# A minibinder against a Ligilactobacillus hayakitensis transposase family protein

The binder covered a largely hydrophobic surface of a transposase family protein from Ligilactobacillus hayakitensis, formed by an N-terminal helix, neighboring strands and a loop. The target sequence used may represent a single domain.

Target: MSNNIKYITGIKDNHIVLDKSKDKFSEFVDFTVLNCVQNFNSPKRCPNCGFNMIKNGKTPQVLILCPKMAAKPLYMGIRKQKFICKNCHSTRVFPILGVEEHCSISNYVKQQIVVNFKRTTSMKDTAFEYSVSSNTVQRCLESTEDTLNRVKKSLPNAIA

Starting binder, 64 residues: PGIPFDEYRYALIRLYARADDEDAKELIHRLQALIQEAEANGSGYVSMADFLRTLGEFVEEKQQ

Computed backbone of the complex, before any changes:
């Protein structure tokens, strides 16, 4: 079963649904939030113990930057499902497809920042276009460079 | 009062570039209808309320 949130957010994760405890959108002067929750219908098992995990509430809402929609930035406001293992009592939150853990910017937007910077070569203009800081633009560019550097370091070396 | 026509058309182009299934085409049709009505009325803008309502209705619909 597909959901239609991906057409607005660019995030292709079928566990994301509208948060029925809120209006669909929260409208602010400078941005819009689509209010969502992470919903799992199947049981989860603890990756270390193999015992069943049970639902343990939801995280507070976090905002994930999505592609701009019309005149304002769009965020997905997401509350993630927390789980706790019945045996070891460790807790876990499962990731969202297309968003890195501990990241507030979708992978699609990160890719667009890098592509746009190559066209304009302006840190400030790119930051303005995507509603992020210049430091965020720099981090996206450095992450791409770090990937290339890891590949170079994995190449065989001559014996010293 | 809303989304200027140029900005709205650019948003449709971005959606069209991602549209590869029937649901994406349906969304585009609904959004095109909004700007066609606004053009006929001569407003110069698409209502933000109408835009968000259309998006919200589309997202709530489910396929089986």
């Amino acid at each position: 079963m597909s959901n239609n949130i991906k057409y607005i957010t660019g995030i292709k994760d079928n566990h994301i649904v509208l948060d029925k405890s809120k209006d669909k959108f929260s409208e602010f002067v400078d941005f819009t939030v689509l209010n969502c929750v992470q919903n799992f219908n199947s049981p989860k098992r603890c990756p270390n113990c193999g015992f069943n995990m049970i639902k343990n509430g939801k995280t507070p809402q976090v905002l994930i930057l999505c592609p701009k929609m019309a005149a304002k930035p769009l965020y997905m406001g997401i509350r993630k499902q927390k789980f706790i293992c019945k045996n070891c009592h460790s807790t876990r939150v499962f990731p969202i497809l297309g968003v890195e853990e501990h990241c507030s910017i979708s992978n699609y937007v990160k890719q667009q920042i890098v592509v746009n910077f190559k066209r304009t070569t302006s840190m400030k203009d790119t930051a303005f276009e995507y509603s992020v800081s210049s430091n965020t633009v720099q981090r996206c560019l450095e992450s791409t460079e770090d990937t290339l550097n890891r590949v170079k370091k994995s190449l065989p070396n001559a014996i010293a | 009062p809303g989304i200027p026509f140029d900005e709205y058309r650019y948003a449709l182009i971005r959606l069209y570039a991602r549209a590869d299934d029937e649901d994406a085409k349906e969304l585009i049709h609904r959004l095109q209808a909004l700007i066609q009505e606004a053009e006929a009325n001569g407003s110069g803008y698409v209502s933000m309320a109408d835009f968000l309502r259309t998006l919200g209705e589309f997202v709530e619909e489910k396929q089986q």

At the start, the binder's third helix laid Phe51, Leu52, Leu55, Phe58 and Val59 across a patch that included target Ile5, Tyr7, Ile8, Leu18, Phe25 and Met69, while its Glu60 paired with target Lys24. Binder Asp21, Asp23 and Ala24 gathered around target Tyr7, and the binder's first strand and helix met the target loop from Met69 to Ala71.

All structures and outcomes here were predicted by computation, and none was checked by experiment. Each step was compared with the reference, meaning the best design up to that point.

## Target Tyr7 and the hydrophobic patch

Step 1 introduced Asp21Asn and Leu52Lys and was computed to be strongly unfavorable. In the reference, binder Asp21 hydrogen-bonded to target Tyr7, and binder Leu52 rested on target Phe25. The variant could not be placed reliably, so its contacts were unknown. A charged lysine beside an aromatic surface was a plausible cost, although the neutral amide at position 21 may also have mattered.

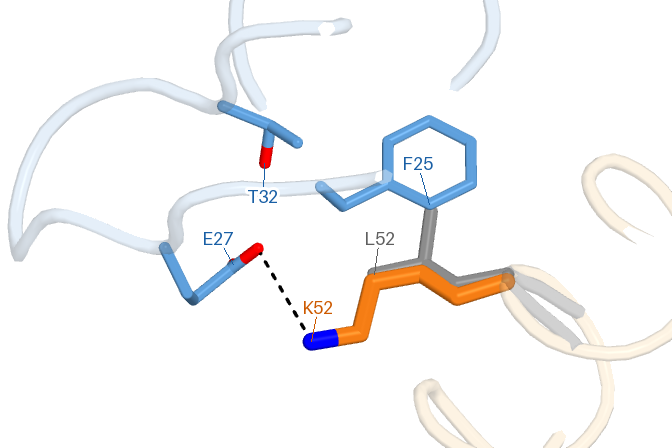
Leu52Lys is shown beside target Phe25, Glu27 and Thr32, with the old side chain gray, the new one orange and the target residues blue. The close-ups each come from a single predicted structure, whose polar contacts are dashed; some don't hold up in repeat predictions, and the text doesn't count them.

In step 2, Leu27Gln with Val59Ser was computed to be highly unfavorable. Binder Val59 had nestled among target Ile5, Ile8 and Leu18, whereas binder Leu27 only grazed target Tyr7. Again, no dependable binding arrangement emerged. Serine probably suited that greasy pocket poorly, and glutamine may have disturbed the binder's own packing.

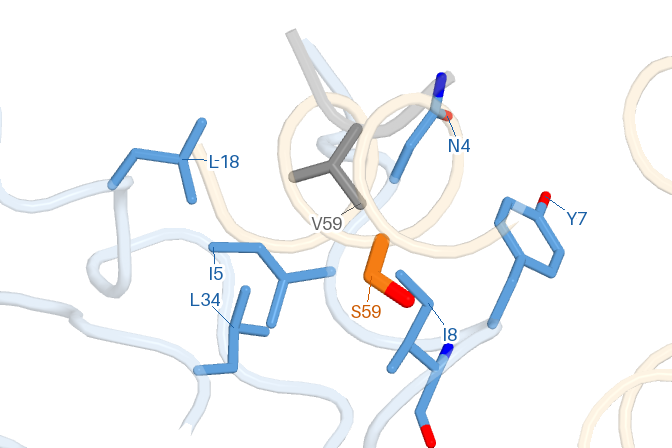
Val59Ser, with the variant laid onto the earlier pose, is shown among target Ile5, Ile8, Leu18 and Leu34.

Step 3 paired Leu15Tyr with Glu61Val and was computed to be neutral, so the starting design remained the reference. Binder Leu15 had leaned on target Met69, while the tyrosine only brushed target Met69 and Tyr7. Binder position 61 made no lasting contact with either side chain.

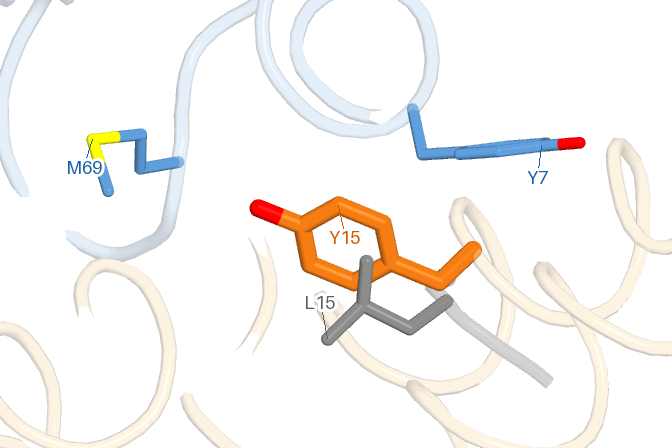
Leu15Tyr is shown beside target Tyr7 and Met69.

Phe51Tyr and Val59Leu, in step 4, were computed to be favorable and were carried forward. Binder Tyr51 kept the phenylalanine's contacts with target Met69 and Ala70. Binder Leu59 retained target Ile5, Ile8 and Leu18 and also reached Phe25. The longer side chain probably filled the pocket more completely, but neither substitution was tested alone.

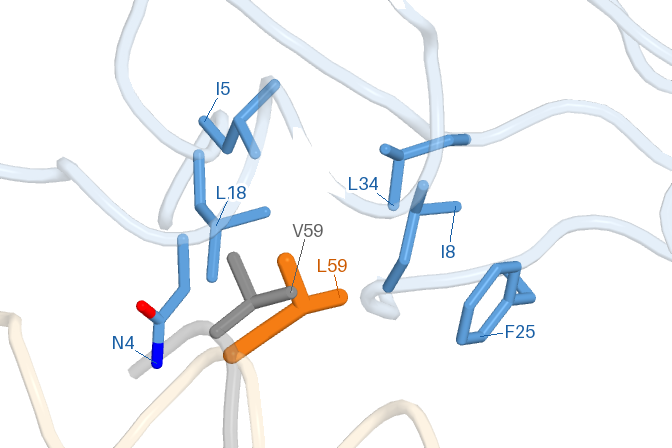
Val59Leu is shown among target Ile5, Ile8, Leu18 and Phe25.

## The target's N-terminal helix and Lys24

Step 5 combined Leu15Phe, Asp21Tyr and Phe58Ile, a set computed to be unfavorable. Binder Phe15 and Ala19 settled against target Tyr7, but binder Tyr21 lost the aspartate's hydrogen bond and packing there. Binder Ile58 held on to target Asn4 while also losing Tyr7. The new contacts around that ring apparently did not replace the old ones.

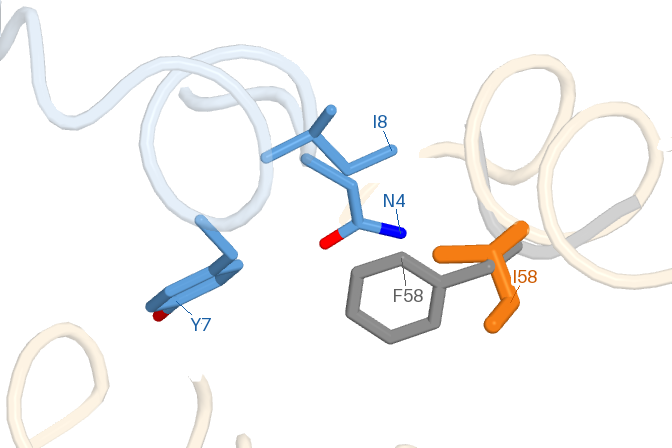
Phe58Ile is shown beside target Asn4, Tyr7 and Ile8.

Step 6 made the substitutions Glu60Asp and Glu61Asp. The pair was computed to be favorable and entered the reference. Binder Asp60 kept the salt bridge to target Lys24 without the glutamate's packing, and binder Asp61 lightly touched target Asn4, where the glutamate had made no stable contact. Binder Leu52 lost a contact with target Glu27. A shorter acid may give up less freedom in forming a salt bridge, but the contacts did not clearly explain the gain.

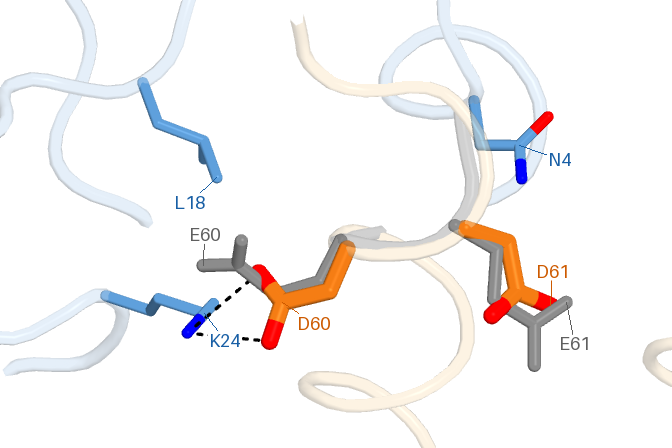
Glu60Asp and Glu61Asp are shown with target Asn4, Leu18 and Lys24.

For step 7, Ala19Ser and Gln63Leu were computed to make little difference and were not kept. Binder Ser19 came into faint contact with target Tyr7, and binder Arg18 gained a hydrogen bond to that residue's backbone. Near the binder's C-terminus, Leu63 lost the glutamine's contact with target Leu18. Gain and loss may have cancelled.

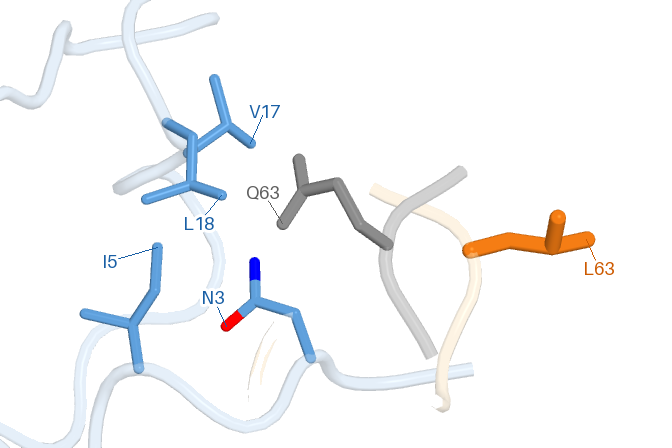
Gln63Leu is shown near target Asn3, Ile5, Val17 and Leu18.

Step 8, Phe58Tyr with Asp60Asn, was computed to be strongly unfavorable. Binder Tyr58 still lay against target Asn4 and Tyr7 but lacked the backbone hydrogen bond to Asn4. Binder Asn60 reduced the salt bridge with target Lys24 to a hydrogen bond, and binder Leu59 lost target Phe25. Removing the charge, displacing the helix with an added hydroxyl, or both could have been responsible.

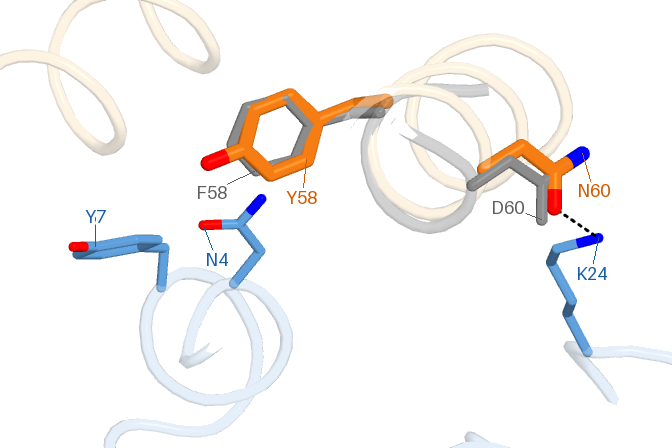
Phe58Tyr and Asp60Asn are shown with target Asn4, Tyr7 and Lys24.

Asp23Glu and Phe58Ser followed in step 9 and were computed to be unfavorable. Both binder positions left target Tyr7 and formed hydrogen bonds along target Ser2 to Asn4. Binder Asp21 also lost its hold on Tyr7, although binder Leu15 and Arg18 picked up contacts there. Polar bonds near an exposed chain end seemed a poor exchange for enclosing the aromatic ring.

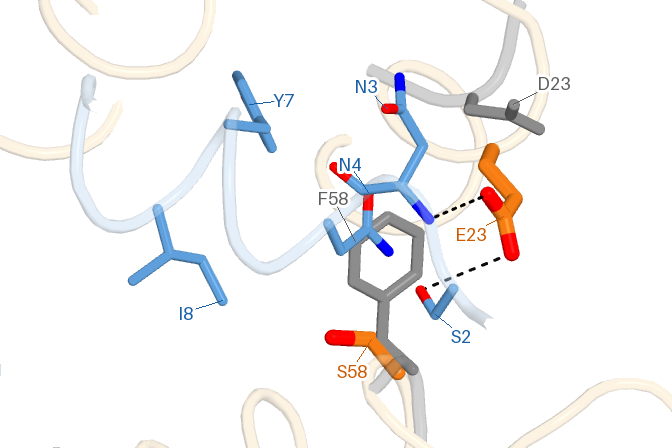
Phe58Ser and Asp23Glu are shown with target Ser2, Asn3, Asn4 and Tyr7.

## The binder loop beside target Tyr7

Step 10 brought together Pro1Asn, Ala19Ser and Gly44Gln. The result was computed to be favorable, and all three joined the reference. Binder Ser19 lay against target Tyr7, which the alanine had not done. Binder Arg18 gained the hydrogen bond to the Tyr7 backbone, and binder Leu52 regained target Glu27. Binder loop positions 1 and 44 had no persistent target contact before or after. Serine accompanied the Arg18 bond in step 7 too, suggesting that it helped arrange this loop, though its share of the gain was not isolated.

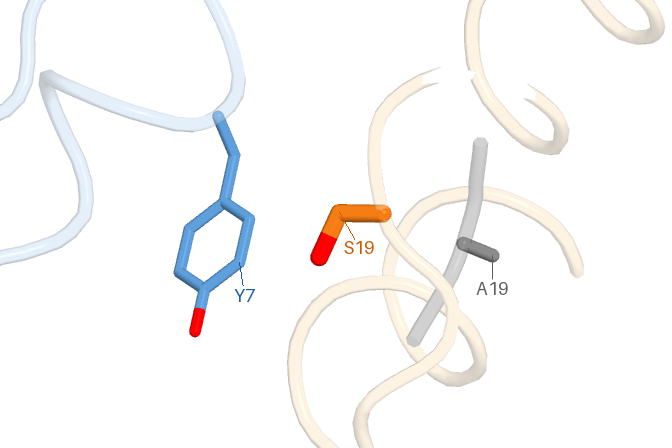
Ala19Ser is shown beside target Tyr7.

In step 11, Leu15Phe, Arg18Glu and Leu59Ile were computed to be unfavorable. The binder shifted, and its Phe15 met target Met69, whereas the leucine had skimmed Tyr7. Binder Glu18 hydrogen-bonded to target Tyr108 but gave up the arginine's contacts with Pro67 and the Tyr7 backbone. Binder Ile59 reached target Leu34 instead of Lys24 and Phe25, and binder Ser19 and Gln63 lost their packing. Isoleucine branches closer to the backbone than leucine, which may have changed how the helix sat.

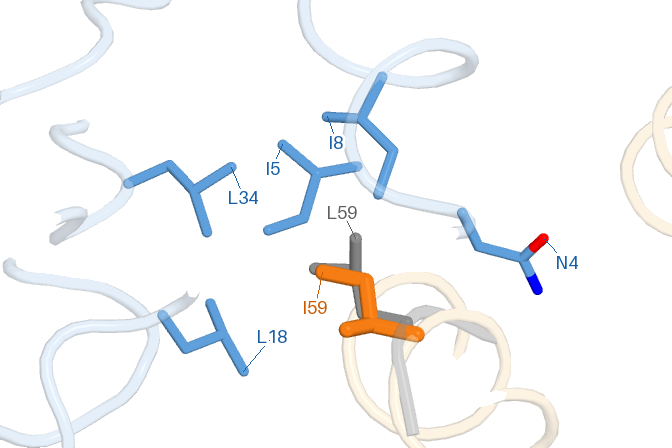
Leu59Ile, with the old binder laid onto the new pose, is shown among target Ile5, Ile8, Leu18 and Leu34.

The substitutions of step 12, Asp23Asn and Leu27Val, were computed to be very unfavorable. Binder Asn23 stayed against target Tyr7, while binder Val27 lost the leucine's light touch there. Binder Ser19 and Gln63 came away from target Tyr7 and Leu18, respectively. These modest changes did not account well for so large a penalty, which may have arisen within the binder's second helix.

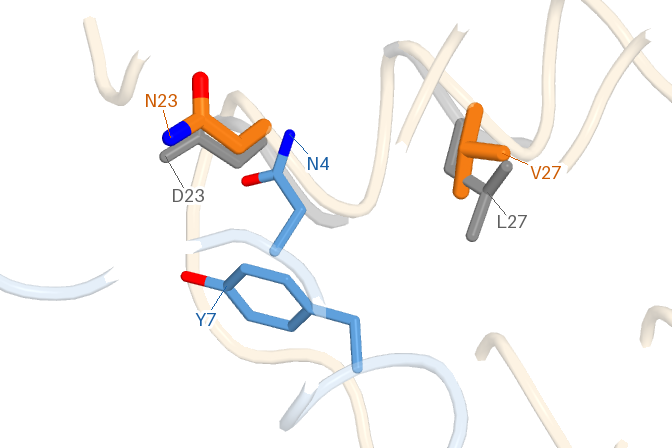
Asp23Asn and Leu27Val are shown with target Asn4 and Tyr7.

## The binder's third helix and its flanks

Step 13 introduced Leu52Phe, Phe58Asp and Gln63Lys and was computed to be highly unfavorable. Binder Phe52 added target Thr32 to the leucine's contacts. Binder Asp58 hydrogen-bonded to target Asn4 but lost the ring's packing against Asn4 and Tyr7, and binder Lys63 left target Leu18 for a glancing contact with Met1. Binder Asp23 also left Tyr7, while binder Leu15, Arg18 and Asp20 gained contacts on that target helix. As in step 9, new hydrogen bonds apparently failed to offset lost packing.

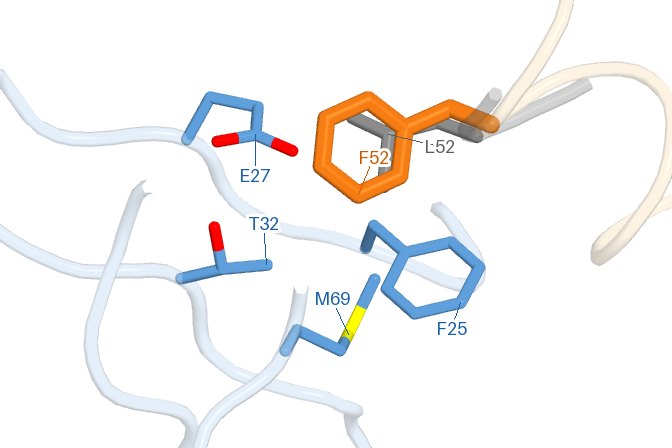
Leu52Phe is shown with target Phe25, Glu27, Thr32 and Met69.

Asp21Glu and Leu55Trp, in step 14, were computed to be strongly unfavorable. Binder Glu21 kept its hold on target Tyr7 and added a salt bridge to Lys6. Binder Trp55 added target Tyr7 to the leucine's contacts with Ile8, Phe25 and Met69, and binder Leu52 reached Met69. However, binder Leu59 lost target Ile8 and Phe25, suggesting that the bulky indole propped its neighbor partly out of the pocket.

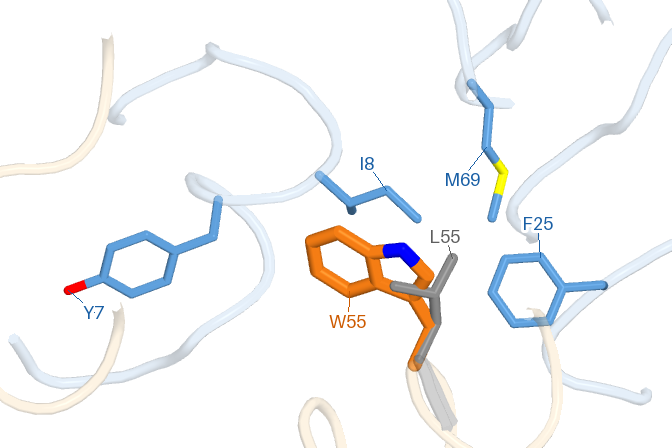
Leu55Trp is shown among target Tyr7, Ile8, Phe25 and Met69.

Step 15 combined Leu55Tyr, Gly56Ala and Asp61Gln, which were computed to be unfavorable by a wide margin. Binder Tyr55 kept the leucine's partners, and binder Ala56, like the glycine, only skimmed target Lys24 and Phe25. Binder Gln61 lost the faint contact with target Asn4, while binder Tyr51 gained a hydrogen bond to the backbone of target Ala70. The contacts left the penalty unexplained, although crowding beneath the helix would fit both aromatic replacements of Leu55.

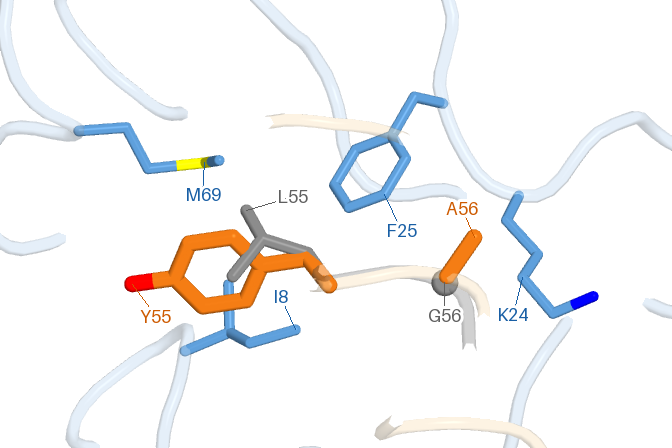
Leu55Tyr and Gly56Ala are shown with target Ile8, Lys24, Phe25 and Met69.

In step 16, Arg18Glu with Asp60Glu was computed to be strongly unfavorable. Binder Glu18 again traded target Pro67 and the Tyr7 backbone for a hydrogen bond to Tyr108. Binder Glu60 kept the salt bridge and lay along target Lys24, but binder Leu52 and Gln63 lost target Glu27 and Leu18, respectively. A carboxylate cannot donate a hydrogen bond to a backbone carbonyl as arginine can, which may have hurt both Glu18 variants.

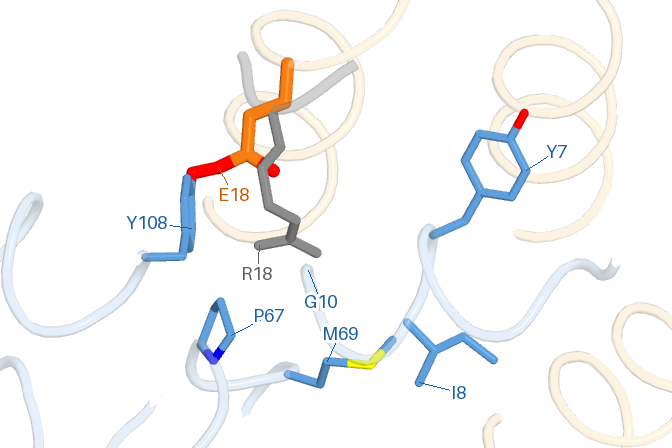
Arg18Glu is shown with target Tyr7, Pro67, Met69 and Tyr108.

## The whole interface

The best design was the one from step 10, carrying Pro1Asn, Ala19Ser, Gly44Gln, Phe51Tyr, Val59Leu, Glu60Asp and Glu61Asp. It was computed to be far more favorable than the start, and its interface was predicted with confidence.

Final binder: NGIPFDEYRYALIRLYARSDDEDAKELIHRLQALIQEAEANGSQYVSMADYLRTLGEFLDDKQQ

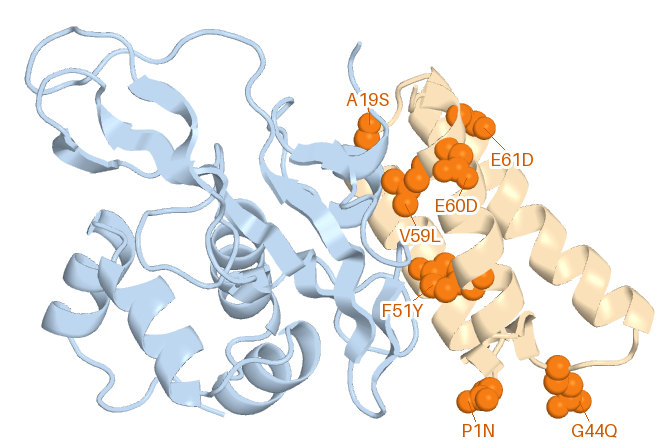
The final complex is shown with the target pale blue, the binder pale orange and the side chains that differ from the start as orange spheres.

Because substitutions always came in groups, the preference at any one position remained an inference. The predictions favored a closely fitted hydrophobic face on the binder's third helix: Leu52 on target Phe25, Leu55 between target Ile8, Phe25 and Met69, Phe58 against target Asn4 and Tyr7, and Leu59 spanning target Ile5, Ile8, Leu18 and Phe25. At its edges they favored an aromatic residue at binder position 51, over target Met69 and Ala70, and a short acid at position 60, facing target Lys24. Around target Tyr7 they favored binder Arg18 as a donor to the backbone, with the small polar Ser19, Asp21 and Asp23 surrounding the residue.

The predictions went against designs that put polar residues at binder positions 52 or 59, enlarged Leu55 to an aromatic, replaced Phe58 or Leu27, reversed the charge of Arg18, or neutralized Asp21, Asp23 or Asp60. They generally favored preserving the packing around target Tyr7 and in the adjoining pocket over adding polar contacts at its expense.